Side-chain changes in a minibinder against a tetratricopeptide repeat protein

The target was a tetratricopeptide repeat-containing protein from Gammaproteobacteria.

Target sequence: MLLSPLLSETDAALENRIVDIINAGNALSDKKQFAEAIRQYDQACALLPEPKFAWEMIGGWLTGSYYNAWFALGNYEKAKAWAEVELEYRRSEIDVGPHMDLGMALYELGQLDEAFRYFDAIYRYGKRRPFKEYPHKYLEFYLARQR

Starting binder sequence: KLTFDDILDFLPDNSDEISKAFLAYARFKFKRYFGSGFFDDDDDDDDDDGADDALEFLLSFILAFLRRR

Predicted structure:
């Protein structure tokens, strides 16, 4: 089994700098300042050594943070692209976060057949619970179409 | 309602070994799965098989990370 690289094992000070920047970005995102948040994420991304998104914890956190900001801005093509990166670097088969993100972006793009497949994977894993923290329309869409 | 801070209380007393990145990422994942906490009063759901699995996932992630050290 290939171990995911952990940046703190190489450069703990760099990892801490990146963490502070992502936290600053997420604070801006919490205030709905999504463009400003993305500029913070860009600074964090620039500091990441290659391969940028393979770093354990940091990669998934940064890509998910990008997704949230682009989705909130209504740029669902960019949100989809970041959700695809989340999925590529997913560490556990029971982590359905990337599936939820990708399904939602596909839904908003009108790619409903593909969105349904991602939501179906989530529902098979956890029924309604994984949808609870998200707009009800996604679960409602899935349940209506499941028949 | 069980919160992320309550989960931290279950961890061994080794805070010097818990990195800033781990805490930030675990909190990010917790929020995405559980919002403000577990064991919500609006649990109407014999159908909500995922609640215990999601808690088990998060605890397993935390324990697996601690074991890598």
């Amino acid at each position: 089994m290939l171990l995911s690289p952990l940046l703190s094992e190489t450069d703990a000070a760099l990892e801490n700098r990146i963490v502070d920047i992502i936290n600053a970005g997420n604070a801006l995102s919490d205030k709905k300042q999504f463009a400003e948040a993305i500029r913070q994420y860009d600074q964090a991304c620039a500091l990441l050594p290659e391969p940028k998104f393979a770093w354990e914890m940091i990669g998934g956190w940064l890509t998910g943070s990008y997704y949230n900001a682009w989705f909130a801005l209504g740029n669902y093509e960019k949100a989809k692209a970041w959700a695809e990166v989340e999925l590529e670097y997913r560490r556990s088969e029971i982590d359905v976060g990337p599936h939820m993100d990708l399904g939602m972006a596909l839904y908003e793009l009108g790619q409903l057949d593909e969105a349904f497949r991602y939501f179906d994977a989530i529902y098979r894993y956890g029924k309604r619970r994984p949808f609870k923290e998200y707009p009800h329309k996604y679960l409602e869409f899935y349940l209506a179409r499941q028949r | 309602k069980l919160t992320f801070d309550d989960i931290l209380d279950f961890l061994p007393d080794n805070s010097d070994e818990i990195s800033k990145a781990f805490l930030a990422y675990a909190r990010f994942k917790f929020k995405r799965y559980f919002g403000s906490g577990f064991f919500d009063d609006d649990d109407d759901d014999d159908d909500d098989d995922g609640a215990d699995d999601a808690l088990e996932f998060l605890l397993s992630f935390i324990l697996a990370f601690l074991r890598r050290r």

All structures and binding outcomes were computed predictions, not measurements.

1. With mutations E17P, K20R, Y33F and S36N, the binder was predicted to bind better and replaced the starting design as the reference. R20 kept lysine's contact with target V19 and salt bridge to D20, and its guanidinium group added a hydrogen bond to N16. F33 traded tyrosine's hydrogen bonds for packing against target V96. Positions 17 and 36 made no stable contact, and no single mutation could be credited.

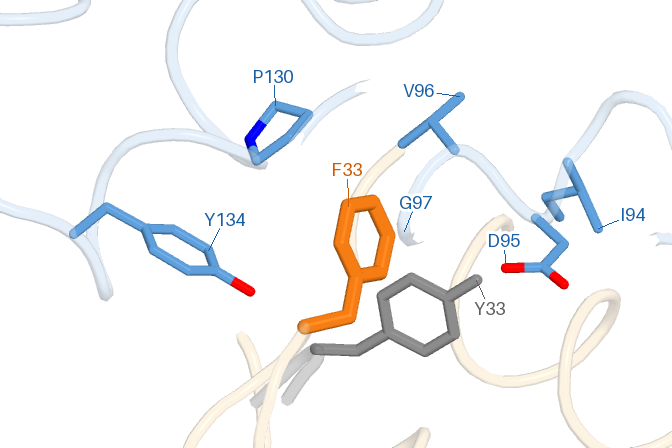
Y33F near target D95 and V96, with the old side chain gray, the new one orange and target residues blue. Dashes in these pictures mark polar contacts in a single prediction; the text follows the consensus of the predictions, so the two can differ.

2. Checked in silico, F28T, E56Y and R68M looked like a large downgrade and were discarded. In the reference, F28 had lain against target W61 and G64, binder E56 against target I94, and R68 against target L3 and L6. The variant could not be placed reliably, leaving the cause unresolved.

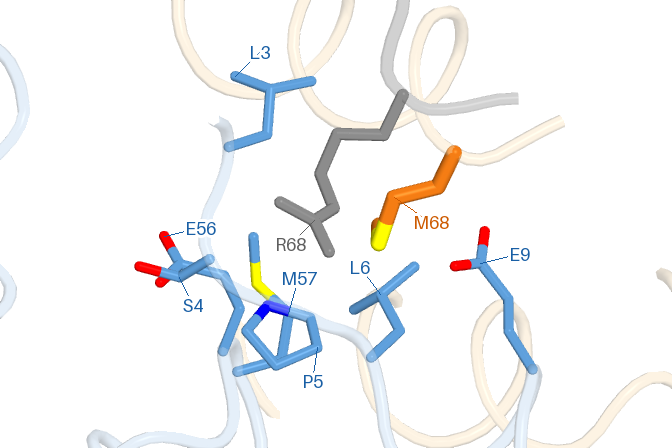
R68M laid onto the reference pose, near target L3, S4 and L6.

3. Modelled alone in the reference, R32I seemed strongly unfavorable to binding. Arginine had formed a salt bridge with target D101, which a short, uncharged isoleucine cannot do. That loss probably mattered, although no dependable structure emerged to confirm it.

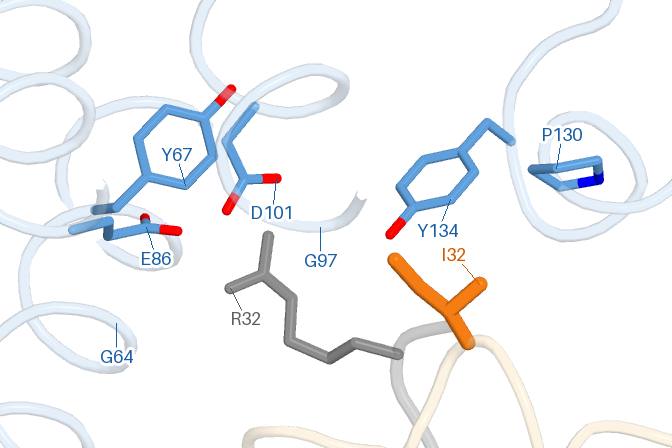
R32I laid onto the reference pose, near target E86, D101 and Y134.

4. Predicted affinity following I18S, F22M and A64D turned out higher, and this variant became the reference. The S18 backbone gained a hydrogen bond to target S8. M22 preserved the contact with target M57, which binder D64 and F61 now also touched. Binder R68 gained a salt bridge to target E56. Together these gains may have outweighed placing D64 near the acidic target E56, and R68 near the basic target R91.

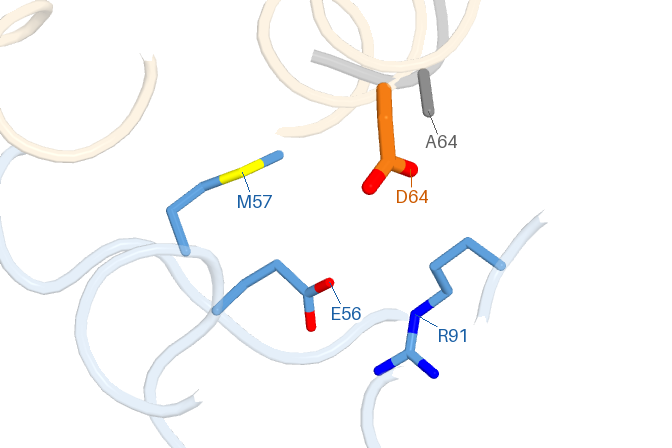
A64D beside target E56, M57 and R91.

5. As for P17Y, F28T and R68V, the modelled binder ended up binding about as well as before, so the reference stayed. T28 only grazed target W61, V68 lost all of arginine's contacts, and Y17 found no lasting partner. The binder shifted, perhaps compensating through new hydrogen bonds from S19 to target E15 and from R32 to the target G97 backbone.

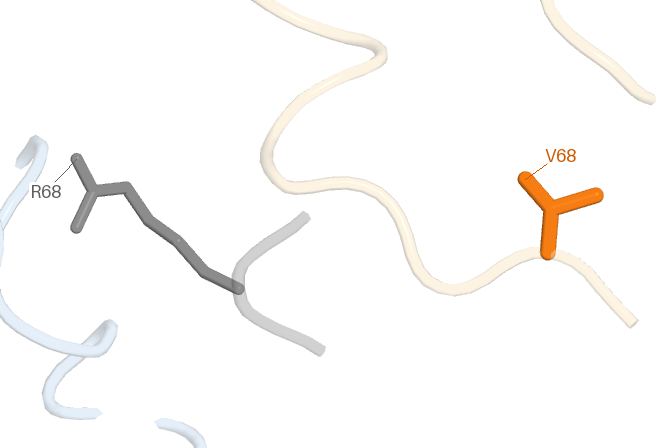
R68V with the old binder laid onto the new pose and no target residue near enough to draw.

6. In silico, A21K, F33D, D43G and R68Y looked like a severe downgrade. No trustworthy complex was obtained. A21 had nestled against target E15 and I58, where lysine may have been too long, but the variant also removed the charge pairing R68 with target E56.

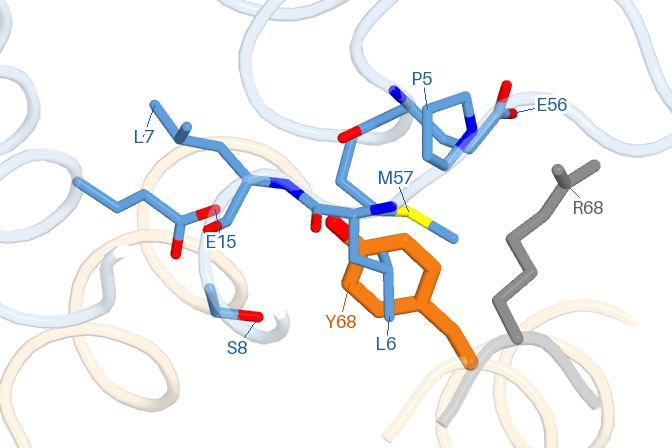
R68Y laid onto the reference pose, near target L6, E56 and M57.

7. Placed in the reference, A21G seemed unfavorable to predicted binding. Glycine removed the methyl group facing target E15 and I58, and it also tends to destabilize helices. Either effect could have contributed, as the variant's placement was uncertain.

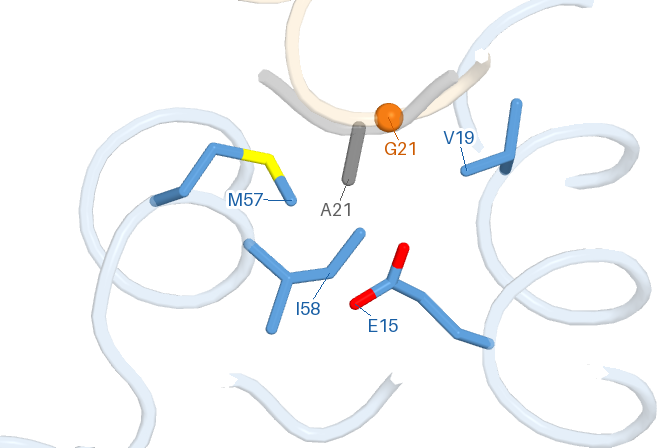
A21G near target E15 and I58.

8. Computed affinity following A21Y, D45Y, D47Y and R68F turned out far lower. Binder loop residues D45 and D47 had made little or no contact, so crowding at position 21 or loss of R68's polar bonds seemed likelier causes. No reliable structure distinguished them.

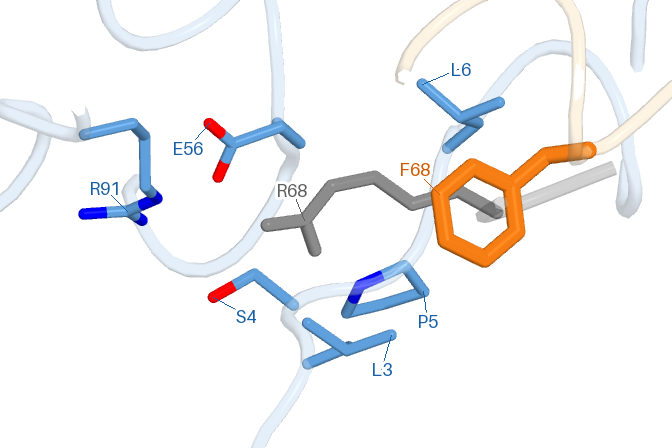
R68F laid onto the reference pose, near target S4, L6 and E56.

9. With Y25F, K29F, D53L and D64F, the binder ended up binding worse in the prediction. The salt bridges from K29 to target D95 and from D53 to target R129 vanished. The binder shifted, with F29 against target M57, G60 and W61, and the added nonpolar packing apparently did not repay the polar losses.

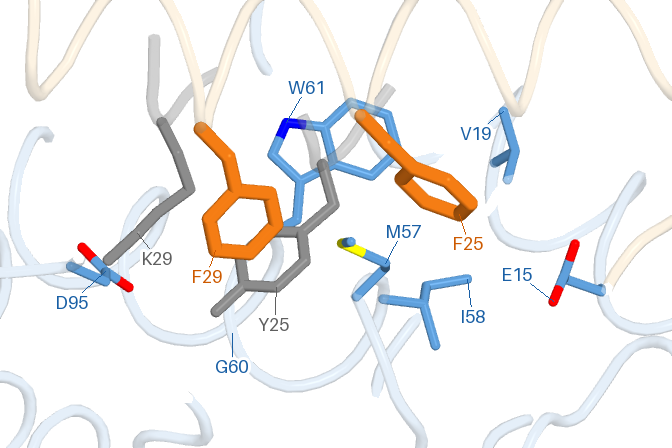
Y25F and K29F near target M57, W61 and D95.

10. Checked computationally, F28L, R68D and R69I looked like a major downgrade. The binder's terminal arginines, R68 and R69, had paired with target E56 and E9 respectively. Removing both positive charges and adding a negative one plausibly repelled this acidic patch, though the binding mode remained undetermined.

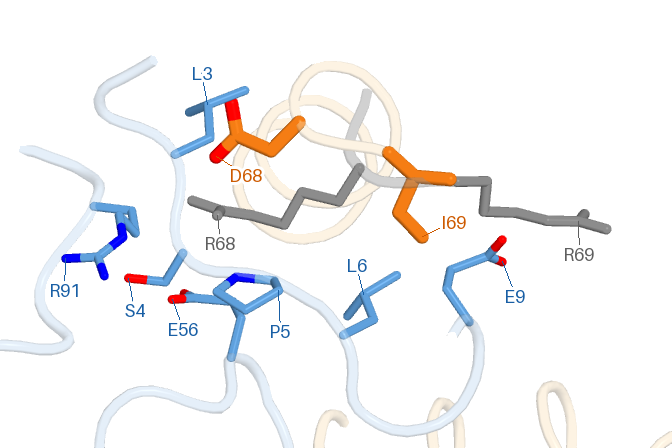
R68D and R69I laid onto the reference pose, near target E9 and E56.

11. Modelled on its own, K29Y appeared unfavorable to binding. Tyrosine gave up the salt bridge to target D95 and hydrogen-bonded to the target M57 backbone instead. The binder moved, and R20 lost hold of target N16 and V19. This suggested that K29's charge helped keep the second helix in position.

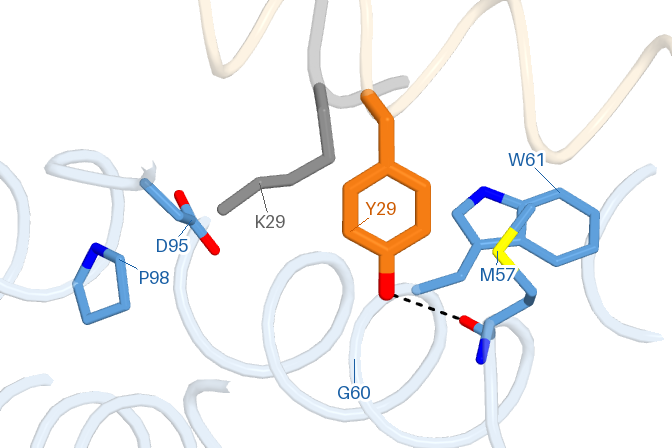
K29Y near target M57, W61 and D95.

12. Predicted affinity following G50F turned out far higher, making this variant the reference. Glycine, in the binder's third helix, had made no stable contact. Phenylalanine settled among target I94, V96, Y125, G126, R129 and P130, probably burying a largely nonpolar surface. Binder R32 also gained a salt bridge to target E86.

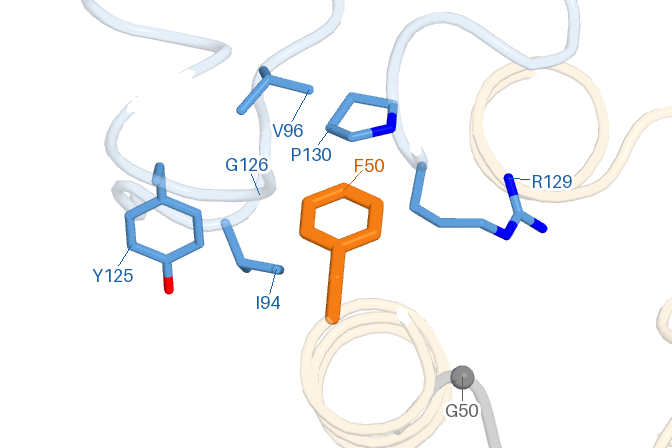
G50F among target I94, V96, Y125, R129 and P130, with the old binder laid onto the new pose.

13. As for A21E, F34M and F61Y, the binder was predicted to bind far worse. E21 gained hydrogen bonds to the target backbone at L7 and S8 but sat beside target E15, making charge repulsion a plausible cause. Y61 still touched target M57, while M34 made no persistent contact.

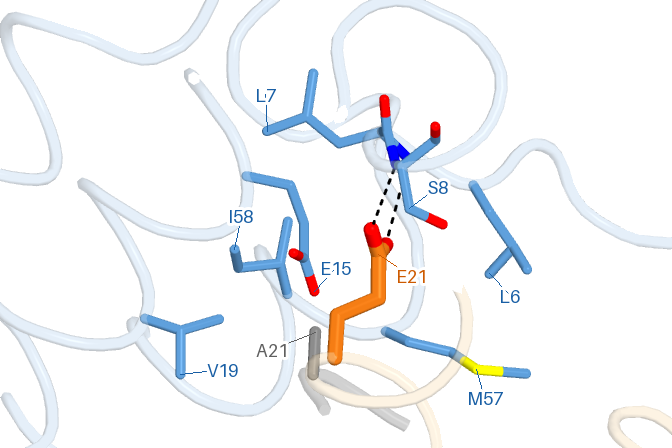
A21E near target L7, S8, E15 and I58.

14. In silico, R20M, A21I and R68Q looked like a large downgrade. M20 lost the salt bridge to target D20 and the hydrogen bond to N16, and Q68 lost contact with target S4, L6 and E9. The bulkier I21 touched more of the target, which need not have meant a better fit.

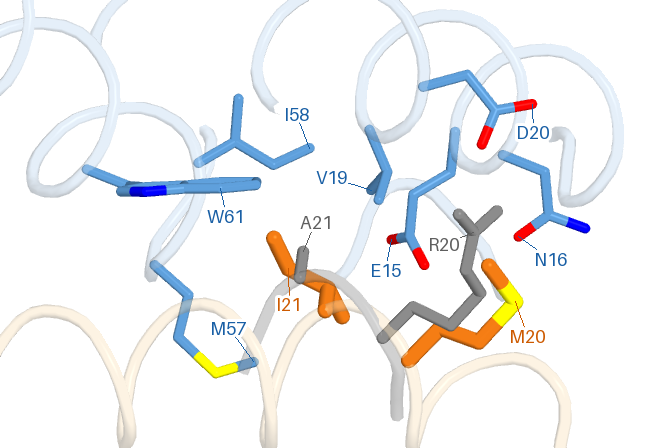
A21I and R20M near target E15, N16, D20 and I58.

15. Introduced together, P17E, R20K, F28Y and G35A seemed highly unfavorable to modelled binding. K20 kept its salt bridge but lost the hydrogen bond to target N16, and Y28 no longer met target G64. E17 and A35 only brushed the surface. Binder F50 also lost its packing against target I94 and V96, so part of the cost may have been indirect.

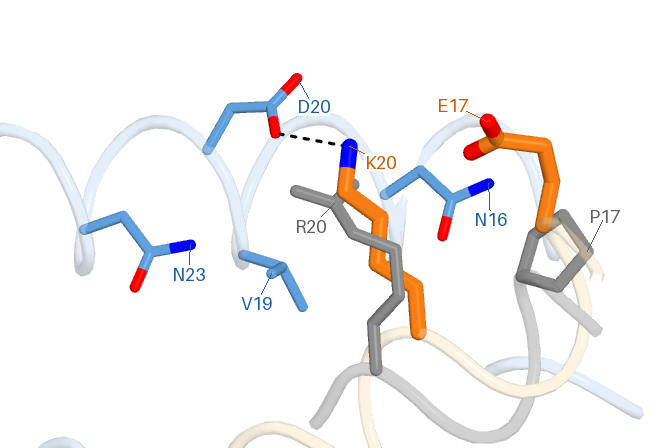
R20K and P17E near target N16, V19 and D20.

16. Computed affinity following F57Y turned out essentially unchanged, and the reference was retained. Both rings rested against target S92, I94 and D95, suggesting that this partly polar surface tolerated a hydroxyl without rewarding it.

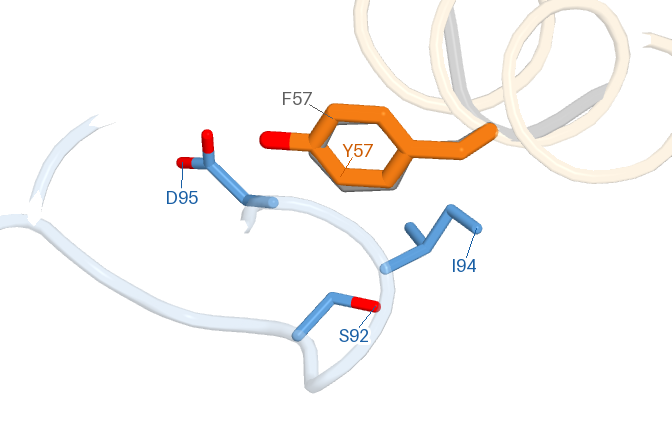
F57Y beside target S92, I94 and D95.

17. With F33N, F34L and A51D, the binder ended up far weaker in the prediction. N33 exchanged packing against target I94 for a hydrogen bond to the V96 backbone. D51 formed a salt bridge with target R129, which the L34 backbone also bonded. Losing two aromatic rings may have outweighed these gains, but the contacts alone did not explain so large a drop.

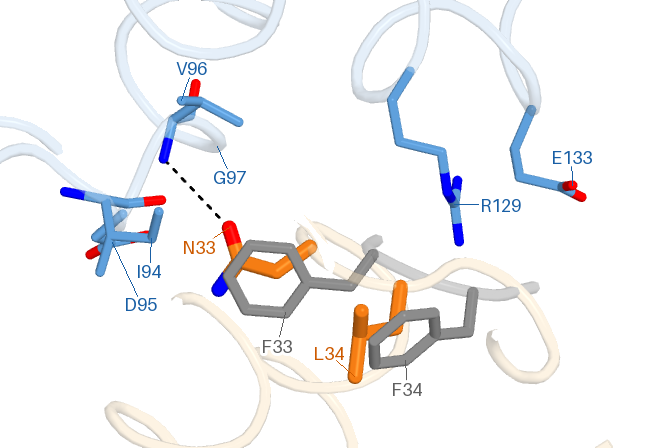
F33N and F34L near target I94, V96 and R129.

The best design was variant 12, predicted to bind far better than the start. It carried E17P, I18S, K20R, F22M, Y33F, S36N, G50F and A64D.

Final binder sequence: KLTFDDILDFLPDNSDPSSRAMLAYARFKFKRFFGNGFFDDDDDDDDDDFADDALEFLLSFILDFLRRR

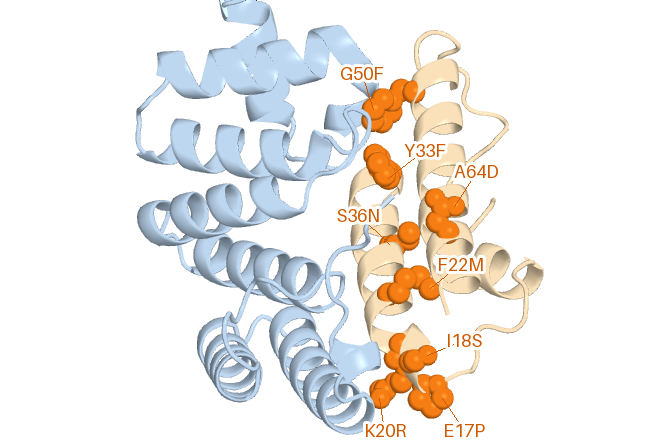
The final complex, with the target pale blue, the binder pale orange and side chains that differ from the start as orange spheres.

The predictions favored a binder that covered two largely nonpolar patches. Binder M22, A24, Y25, F28, F61 and F65 covered target M57 and W61, while binder F33, F50 and F57 gathered around target I94. Phenylalanine at 50 gave the clearest single gain, and position 57 accepted either phenylalanine or tyrosine.

Around this packing, the predictions favored basic side chains facing the target's acids: R20 for target D20, K29 for D95, R32 for E86 and D101, and R68 for E9. Single mutations supported K29 and R32. The case for R68, as for F28, was weaker, since one variant replaced both at little predicted cost.

Position 21 did best as alanine: glycine was worse, and larger residues appeared only in much poorer variants that carried other mutations too. The changes to avoid were therefore removing the charge at 29 or 32, replacing A21 and, less certainly, making the C-terminus acidic or putting a small polar residue at 33.